# Tuning an antibody Fv against Campylobacter HypA

This site on the hydrogenase maturation factor HypA from Campylobacter poses a mixed chemical problem. Hydrophobic side chains from helices, strands and loops lie beside acidic groups and a lysine. A binder has to cover the nonpolar surface while leaving each nearby charge a partner or access to water.

Target sequence: MHELSIVQNLVSLCEKNAAKENAKEISKIEIKVGRLSGVEPHYLQSAFDVYKAGTICENAELVINLQGIVIECLECGFGGELNENDFTCPKCKSQNLKVTDGEDMYLMRLEMK

Starting Fv sequences: VH: QVQLVQSGAEVKKPGASVKVSCKASGYFFNLYYIHWVRQAPGQGLEWMGRIDPADGDTKYAPRLQDRVTMTRDTSTSTVYMELSSLRSEDTAVYYCARSSIKLPLGYSVWGQGTTVTVSS VL: DVVMTQSPLSLPVTLGQPASISCKSSQSLLHSDGNNYLNWFQQRPGQSPRRLIYKASIQASGVPDRFSGSGSGTDFTLKISRVEAEDVGVYYCMQDLQDPHTFGQGTRLEIK

Modelled complex:
């Protein structure tokens, strides 16, 4: 499962950051998950809840902030989120779009003790 | 900061092998494919293949599949491309580049390139 | 393999004027999901390529608004509305609909 691999990578990143700060545990992990990243938030949460046992993240809360695909229409100037995977402007139906958010997954914040 | 940083230039003799590294940082290594693309002097771009860093699954361009091997080390967030039985025609700049695994969105980030020179 | 053919291969342009680059594919790049899997990259002298356009018409983050892509099926165009000095370089189209990924031969844009 790809989500388990992502969780392993996330916990490793948490360990590296905790070592830099001489922290003993991670209490909260905030991530932003863009819709174009392909990450399934429910599966990611489930994989994290299982994997965290015995790690520096054992008592951590994982907060997943979902980010839809945000566009700017270069034809009519509409700005906003797209519905689903239809890459057309909701206002003018143009495909001449600029994606401004929703492509990637980011680690936004760590809380440590 | 999302980065792909490649190993330094190599000079090789025909028949040798070369192994180029590509170290990823600033993003979730296992979420994205790493592709290898090469560019001979004065020439265009040629796709060599890609690796899924999560499980090591690979696909190679048919024309190179007998000579190319891609591997990864998840502990260092690094992928490797090895090209064997080198010929003068393999002289090129070798790039790594990342793409989304789930959706084909082109290559969002490229390494700085590694010059490999094969000379007798 | 999908053959990608660019024209022109050399494109001298006066500063401030528009530029247009054509890319034709030997097979349709239109997927059943309604998207065309055609990308444009810019390679400035001495630099790595950078993504300009994906899915034929979607401008990548950080790319100036003067760059736009259009087309469907087998015929695609990259336009620069107003060429600037930093636009000098080689432009490539690439398809990622199927393996192997394939590139056009490149179009060298120069200021005349």
């Amino acid at each position: 499962m790809h989500e388990l691999s992502i969780v392993q990578n996330l916990v490793s990143l948490c360990e590296k950051n905790a070592a830099k700060e001489n922290a003993k545990e991670i209490s909260k992990i905030e991530i932003k998950v863009g819709r174009l990243s392909g990450v399934e938030p429910h599966y990611l949460q489930s994989a994290f809840d299982v994997y965290k046992a015995g790690t520096i993240c054992e008592n951590a809360e994982l907060v997943i902030n979902l980010q839809g695909i945000v566009i700017e229409c270069l034809e009519c100037g509409f700005g906003g989120e797209l519905n689903e995977n239809d890459f057309t402007c909701p206002k003018c139906k143009s495909q001449n779009l600029k994606v401004t958010d929703g492509e990637d997954m980011y680690l936004m914040r760590l809380e440590m003790k | 900061q999302v980065q792909l940083v490649q190993s330094g230039a190599e000079v090789k003799k025909p028949g040798a092998s070369v192994k180029v590294s590509c170290k990823a940082s600033g993003y979730f290594f296992n979420l994205y494919y790493i592709h290898w693309v090469r560019q001979a002097p004065g020439q265009g771009l040629e796709w060599m293949g890609r690796i899924d860093p999560a499980d090591g699954d690979t696909k190679y361009a048919p024309r190179l599949q007998d000579r190319v091997t891609m591997t990864r080390d998840t502990s260092t967030s690094t992928v490797y491309m090895e090209l064997s039985s080198l010929r003068s025609e393999d002289t090129a700049v070798y790039y790594c580049a990342r793409s989304s695994i789930k959706l084909p969105l082109g290559y969002s980030v490229w390494g700085q390139g590694t010059t490999v020179t094969v000379s007798s | 393999d999908v053959v990608m053919t660019q024209s022109p291969l050399s494109l001298p342009v006066t500063l401030g004027q528009p530029a247009s680059i054509s890319c034709k594919s030997s097979q349709s790049l239109l997927h059943s999901d309604g998207n065309n899997y055609l990308n444009w990259f810019q390679q400035r002298p001495g630099q790595s390529p950078r993504r300009l356009i994906y899915k034929a018409s979607i401008q990548a983050s950080g790319v100036p608004d003067r760059f736009s892509g259009s087309g469907s099926g087998t015929d695609f165009t990259l336009k620069i509305s107003r060429v600037e000095a930093e636009d000098v370089g080689v432009y490539y189209c690439m398809q990622d609909l199927q393996d192997p990924h394939t590139f056009g031969q490149g179009t060298r844009l120069e200021i005349k």

All structures and mutation effects here come from computational prediction, and none is measured. Numbering runs sequentially along each chain and follows no antibody scheme. Each step makes one mutation in the running best and is compared with it.

## Step 1: heavy-chain R98N

Heavy-chain R98, in CDR-H3, forms a salt bridge with target D104. Computationally, the binder carrying R98N binds far less favorably than the starting design, which remains the running best.

The variant cannot be placed reliably on the target. Asparagine is shorter than arginine and neutral, so it probably lacks both the reach and the charge to pair with this aspartate.

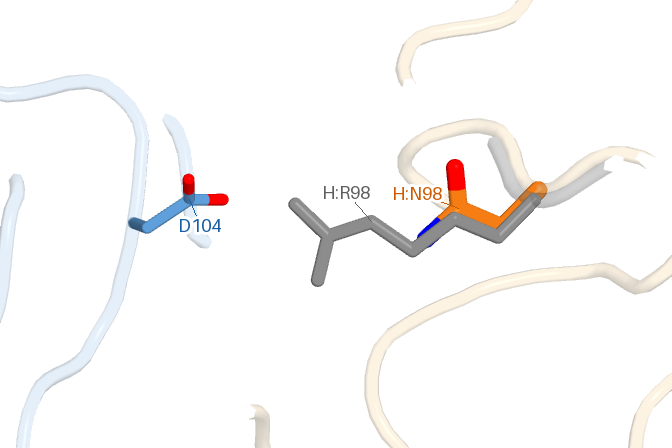
Heavy-chain R98N beside target D104, with the old side chain gray, the new one orange and the target blue. Dashes in these pictures mark polar contacts in a single prediction; the description keeps to bonds found in a majority of the models.

## Step 2: heavy-chain F28G

Heavy-chain F28, in CDR-H1, rests against target L10, M105 and Y106. F28G removes its side chain, and predicted affinity falls sharply. The phenylalanine stays.

No dependable bound structure emerges. Glycine would leave hydrophobic surface uncovered and make the loop more flexible, and either effect could contribute.

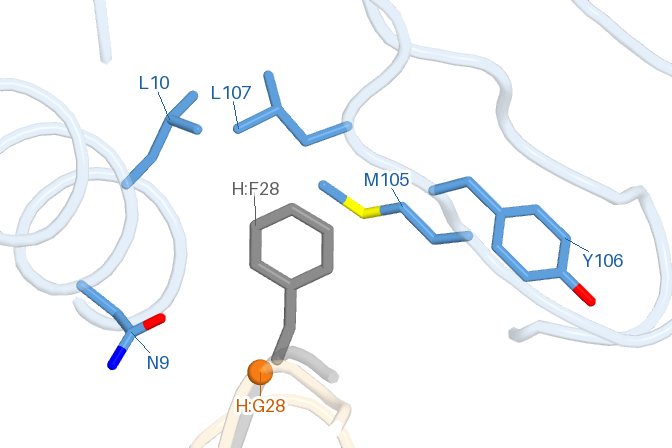
Heavy-chain F28G with target N9, L10, M105, Y106 and L107.

## Step 3: heavy-chain F28L

Heavy-chain F28L puts a smaller hydrophobic group in place of the ring that meets target L10, M105 and Y106. Per the model, it probably lowers affinity a great deal, and it is discarded.

Again the binding geometry is uncertain. The result suggests that hydrophobicity alone is insufficient here, and that the ring's size or flat shape matters.

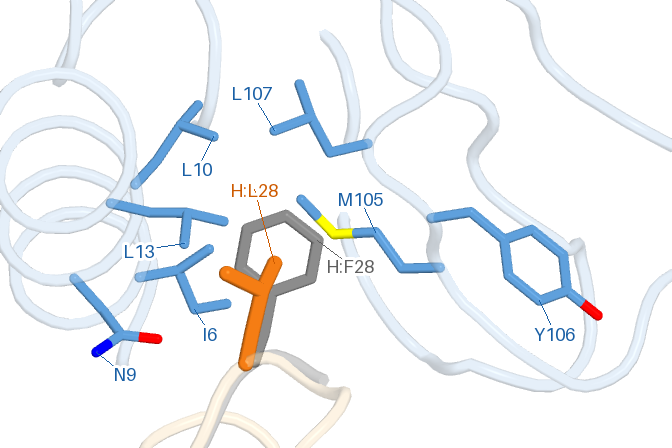
Heavy-chain F28L among target I6, N9, L10, L13, M105, Y106 and L107.

## Step 4: heavy-chain K102L

Heavy-chain K102, in CDR-H3, lies against target G38. With K102L, the binder ends up binding far worse in the prediction, so lysine is retained.

There is no trustworthy complex to inspect, and the glycine contact alone does not explain so large a loss. Lysine's charge may suit this target loop, which also carries E40.

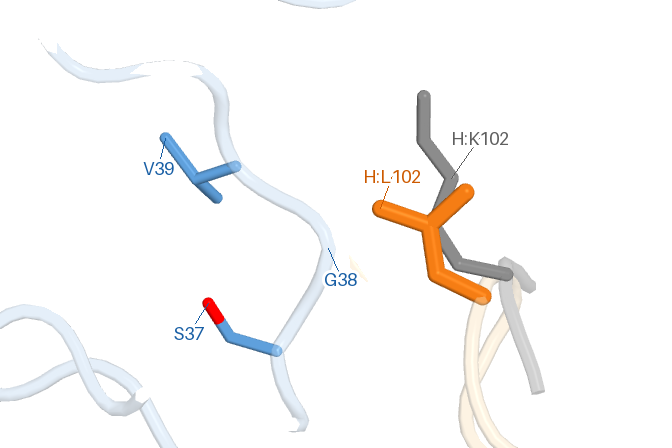
Heavy-chain K102L, laid onto the earlier design's pose, with target S37, G38 and V39.

## Step 5: heavy-chain L103Y

Heavy-chain L103, also in CDR-H3, contacts target L36. L103Y is evaluated for its effect on binding, and the computed call is favorable. It enters the running best.

Tyrosine keeps the contact with target L36. Heavy-chain K102 gains a salt bridge to target E40, and heavy-chain L105 now meets target E103, while light-chain Y54 loses its hydrogen bond to that glutamate. The larger ring may help indirectly, by settling the loop so that its neighbors engage better.

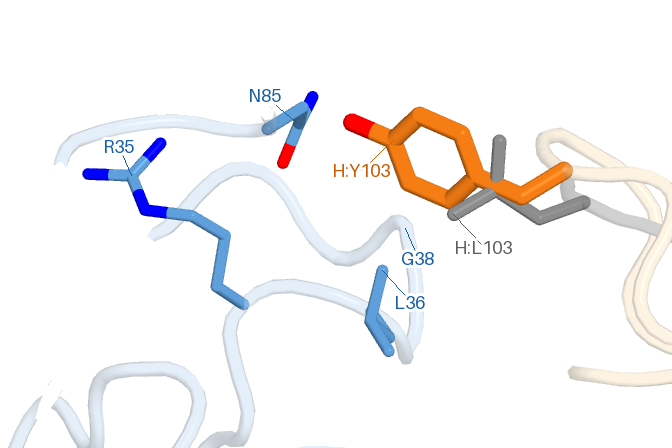
Heavy-chain L103Y with target R35, L36, G38 and N85.

## Step 6: heavy-chain F28L

With heavy-chain Y103 in place, heavy-chain F28 still touches target L10, M105 and Y106. Swapped into this running best, F28L severely impairs modelled binding and is dropped.

This time the complex can be interpreted. Leucine touches target N9 and M105 but gives up L10 and Y106. Heavy-chain N30 also loses its backbone hydrogen bond to target H2 and its packing against target S5. Leucine seems unable to span the patch, which may unsettle the rest of CDR-H1.

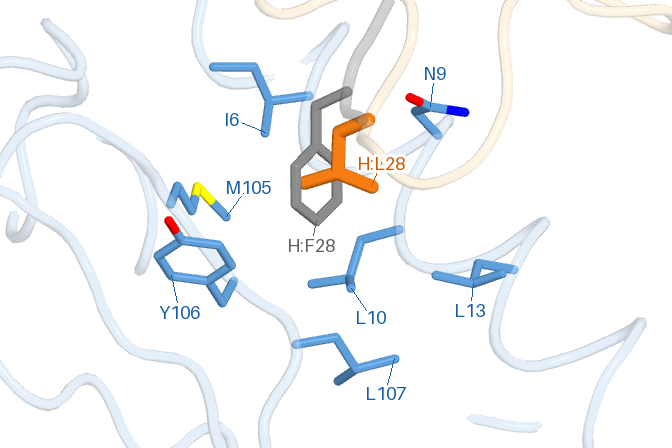
Heavy-chain F28L with target residues including N9, L10, M105 and Y106.

## Step 7: light-chain Y54K

Light-chain Y54, a framework residue, only grazes target V99 and E103. Computationally, the binder carrying Y54K binds less favorably than the running best, so tyrosine remains.

Lysine does form a salt bridge with target E103. However, light-chain R51 loses its own bridge to that glutamate, and heavy-chain L105 loses contact with it too. The new charge apparently displaces an existing partner, so a new salt bridge need not be a net gain.

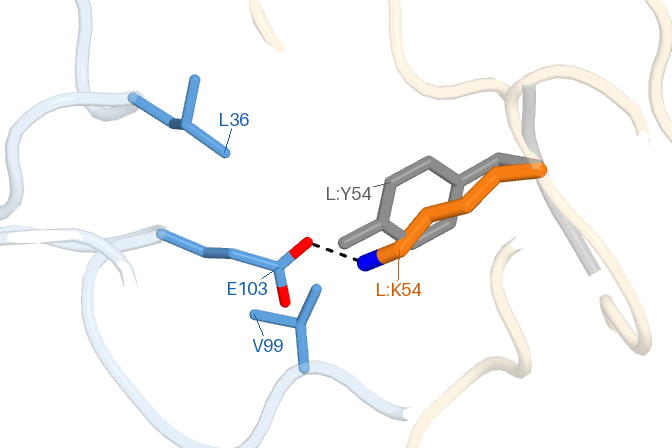
Light-chain Y54K with target L36, V99 and E103.

## Step 8: heavy-chain A54L

Heavy-chain A54, in CDR-H2, makes only glancing contact with target H2 and S5. A54L enlarges the side chain, and predicted affinity falls. Alanine is kept.

Leucine reaches target S5, and heavy-chain F28 gains contact with target L13. Yet heavy-chain N30 loses its packing against target S5, along with backbone-involving hydrogen bonds to target H2 and S5. The added bulk probably crowds out a well-placed polar neighbor.

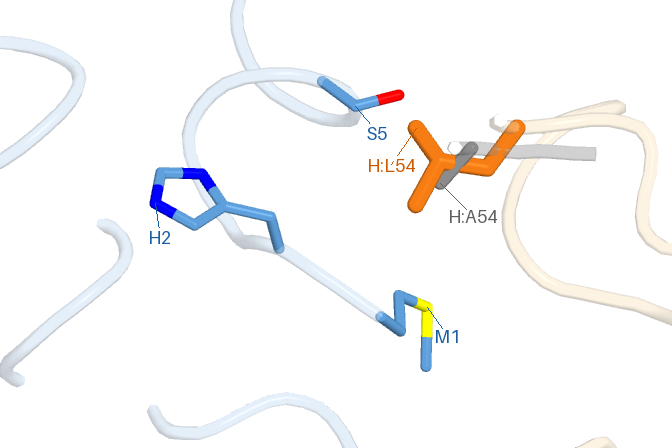
Heavy-chain A54L with target M1, H2 and S5.

## Step 9: heavy-chain F28I

Heavy-chain F28I substitutes a beta-branched side chain for the ring lying on target L10, M105 and Y106. Per the model, it probably lowers affinity steeply, and the running best is unchanged.

Isoleucine contacts target I6, N9 and L10 on the helix but leaves M105 and Y106 on the strand. Heavy-chain N30 also loses its backbone hydrogen bond to target H2. Phenylalanine's likely advantage is that it covers helix and strand well at once.

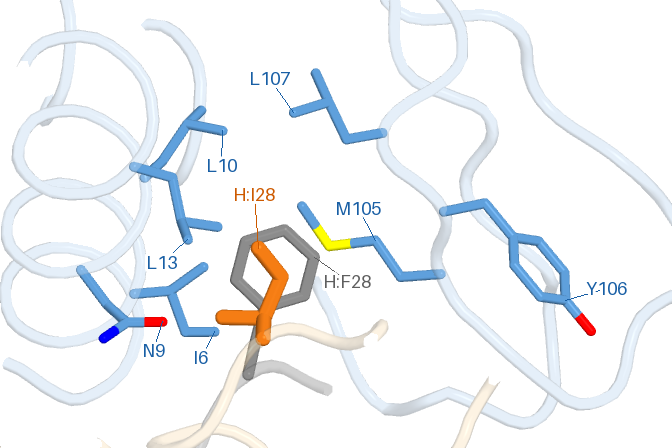
Heavy-chain F28I with target residues including I6, N9, L10, M105 and Y106.

## Step 10: light-chain I58K

Light-chain I58, in CDR-L2, nestles against target F87, L97 and V99. As for I58K, the binder is predicted to end up binding much worse, so isoleucine stays.

The model finds no convincing arrangement for this variant. Placing a charge among those nonpolar side chains would probably strip away its water without supplying a partner.

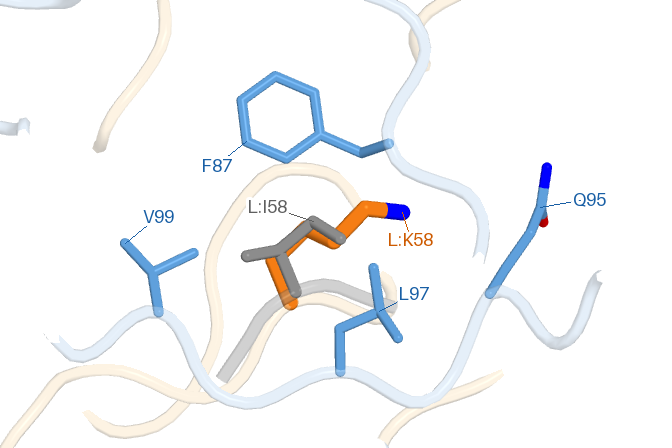
Light-chain I58K with target F87, Q95, L97 and V99.

## Step 11: light-chain Q59D

Light-chain Q59, in CDR-L2, touches target L74 and K98, and its backbone hydrogen-bonds to that of target L97. When Q59D is evaluated for binding, the predicted effect is favorable. It is carried forward alongside heavy-chain L103Y.

Aspartate preserves those contacts and adds a main-chain hydrogen bond with target V99. Light-chain Y54 now packs against that valine, although heavy-chain N30 loses its backbone bond to target H2. The shorter side chain may allow closer pairing with the target strand, and its negative charge may suit target K98, though no salt bridge appears between them.

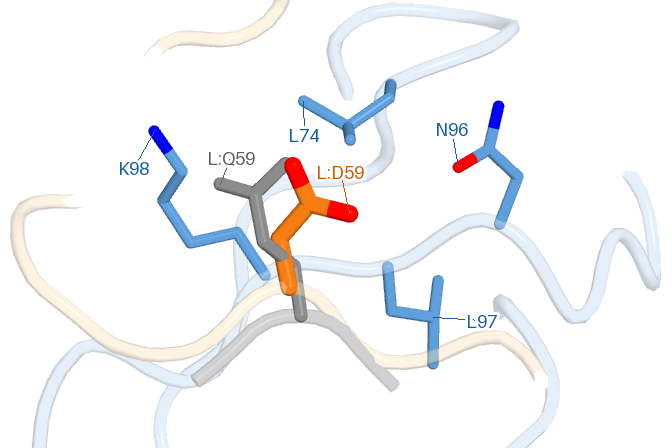
Light-chain Q59D with target L74, N96, L97 and K98.

## Step 12: heavy-chain N30D

Heavy-chain N30, in CDR-H1, sits against target S5, hydrogen-bonds to its side chain and backbone, and makes a backbone hydrogen bond to target N9. Swapped into the running best, N30D leaves predicted binding about the same and is not adopted.

Aspartate still packs against target S5 and hydrogen-bonds to S5 and N9. The bond to the serine's backbone goes, as does the backbone bond from heavy-chain F29 to target N9. The similarly shaped residues seem to support networks of comparable value.

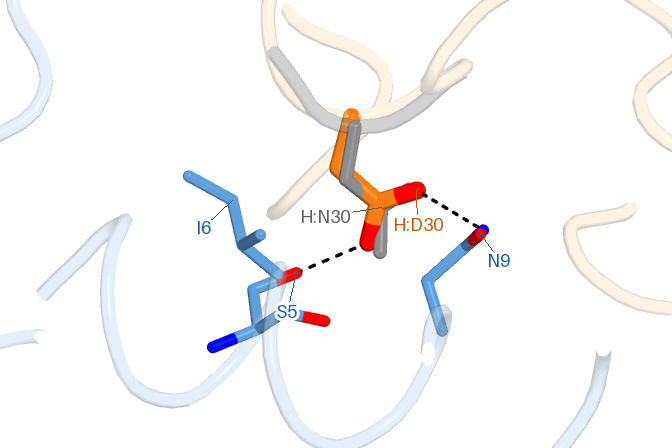
Heavy-chain N30D with target S5, I6 and N9.

## Step 13: heavy-chain F28L

In the running best, heavy-chain F28 now contacts target L10, L13, M105, Y106 and L107. Computationally, the binder carrying F28L binds less favorably, and phenylalanine is retained.

Leucine reaches target N9, L10 and M105 but misses L13, Y106 and L107. The penalty is milder than in the earlier backgrounds, perhaps because the L10 contact and the neighboring interactions survive. The ring still appears to cover this surface more fully.

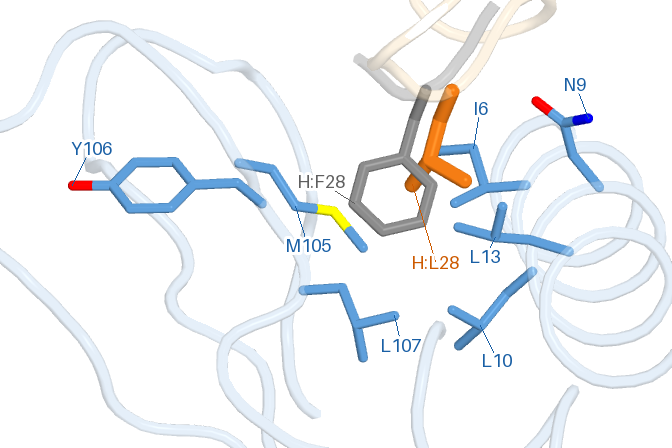
Heavy-chain F28L with target residues including L10, L13, M105, Y106 and L107.

## Step 14: light-chain K55I

Light-chain K55, in CDR-L2, leans on target F87. The binder is modified through K55I, and its predicted affinity rises. The mutation joins the running best.

Isoleucine keeps the same partner. Elsewhere, heavy-chain L31 trades contact with target M105 for target I6. A nonpolar side chain plausibly covers target F87 without the cost of partly burying a charge, although the contacts alone do not establish this.

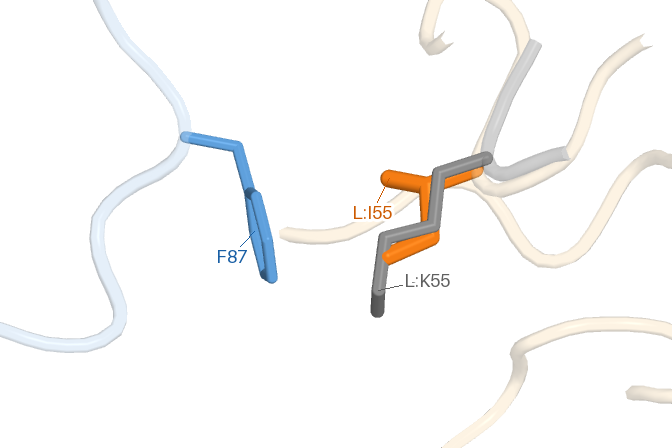
Light-chain K55I beside target F87.

## Step 15: heavy-chain S108N

Heavy-chain S108, in CDR-H3, just brushes target E103. Per the model, S108N probably lowers affinity, so serine stays.

Asparagine gains a hydrogen bond to target E103, but light-chain D59 loses its main-chain bond with target V99. The longer side chain may shift the Fv enough to weaken strand pairing, at a cost the new bond does not repay.

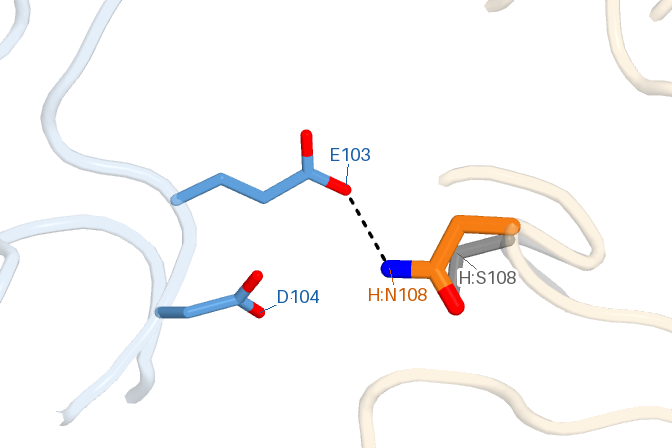
Heavy-chain S108N with target E103 and D104.

## The design with heavy-chain L103Y and light-chain Q59D and K55I

The best design overall combines these three mutations. It is predicted to bind far better than the start, and its interface is modelled with confidence.

Final Fv sequences: VH: QVQLVQSGAEVKKPGASVKVSCKASGYFFNLYYIHWVRQAPGQGLEWMGRIDPADGDTKYAPRLQDRVTMTRDTSTSTVYMELSSLRSEDTAVYYCARSSIKYPLGYSVWGQGTTVTVSS VL: DVVMTQSPLSLPVTLGQPASISCKSSQSLLHSDGNNYLNWFQQRPGQSPRRLIYIASIDASGVPDRFSGSGSGTDFTLKISRVEAEDVGVYYCMQDLQDPHTFGQGTRLEIK

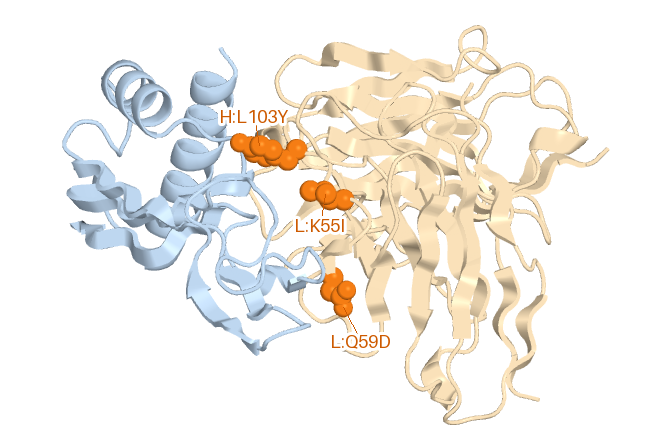
The whole final complex, with the target pale blue, the binder pale orange and the side chains that differ from the start as orange spheres.

## What HypA wants from a binder

The predictions favor a broad aromatic side chain at heavy-chain 28, where phenylalanine spans target L10, L13 and M105 through L107. They favor long, positive residues at heavy-chain 98 and 102, facing target D104 and E40, and tyrosine over leucine at heavy-chain 103, beside target L36. At heavy-chain 30, asparagine and aspartate serve about equally as hydrogen-bond partners for the helix.

On the light chain, the predictions favor isoleucine at 55 and 58, against the hydrophobic patch around target F87, and aspartate at 59, whose backbone pairs with target L97 and V99.

They disfavor shrinking heavy-chain F28, replacing heavy-chain R98 or K102 with the neutral residues tried, and putting lysine at light-chain 58. They also caution against reaching for new contacts from heavy-chain 54, heavy-chain 108 or light-chain 54, where each added interaction comes at the expense of existing ones.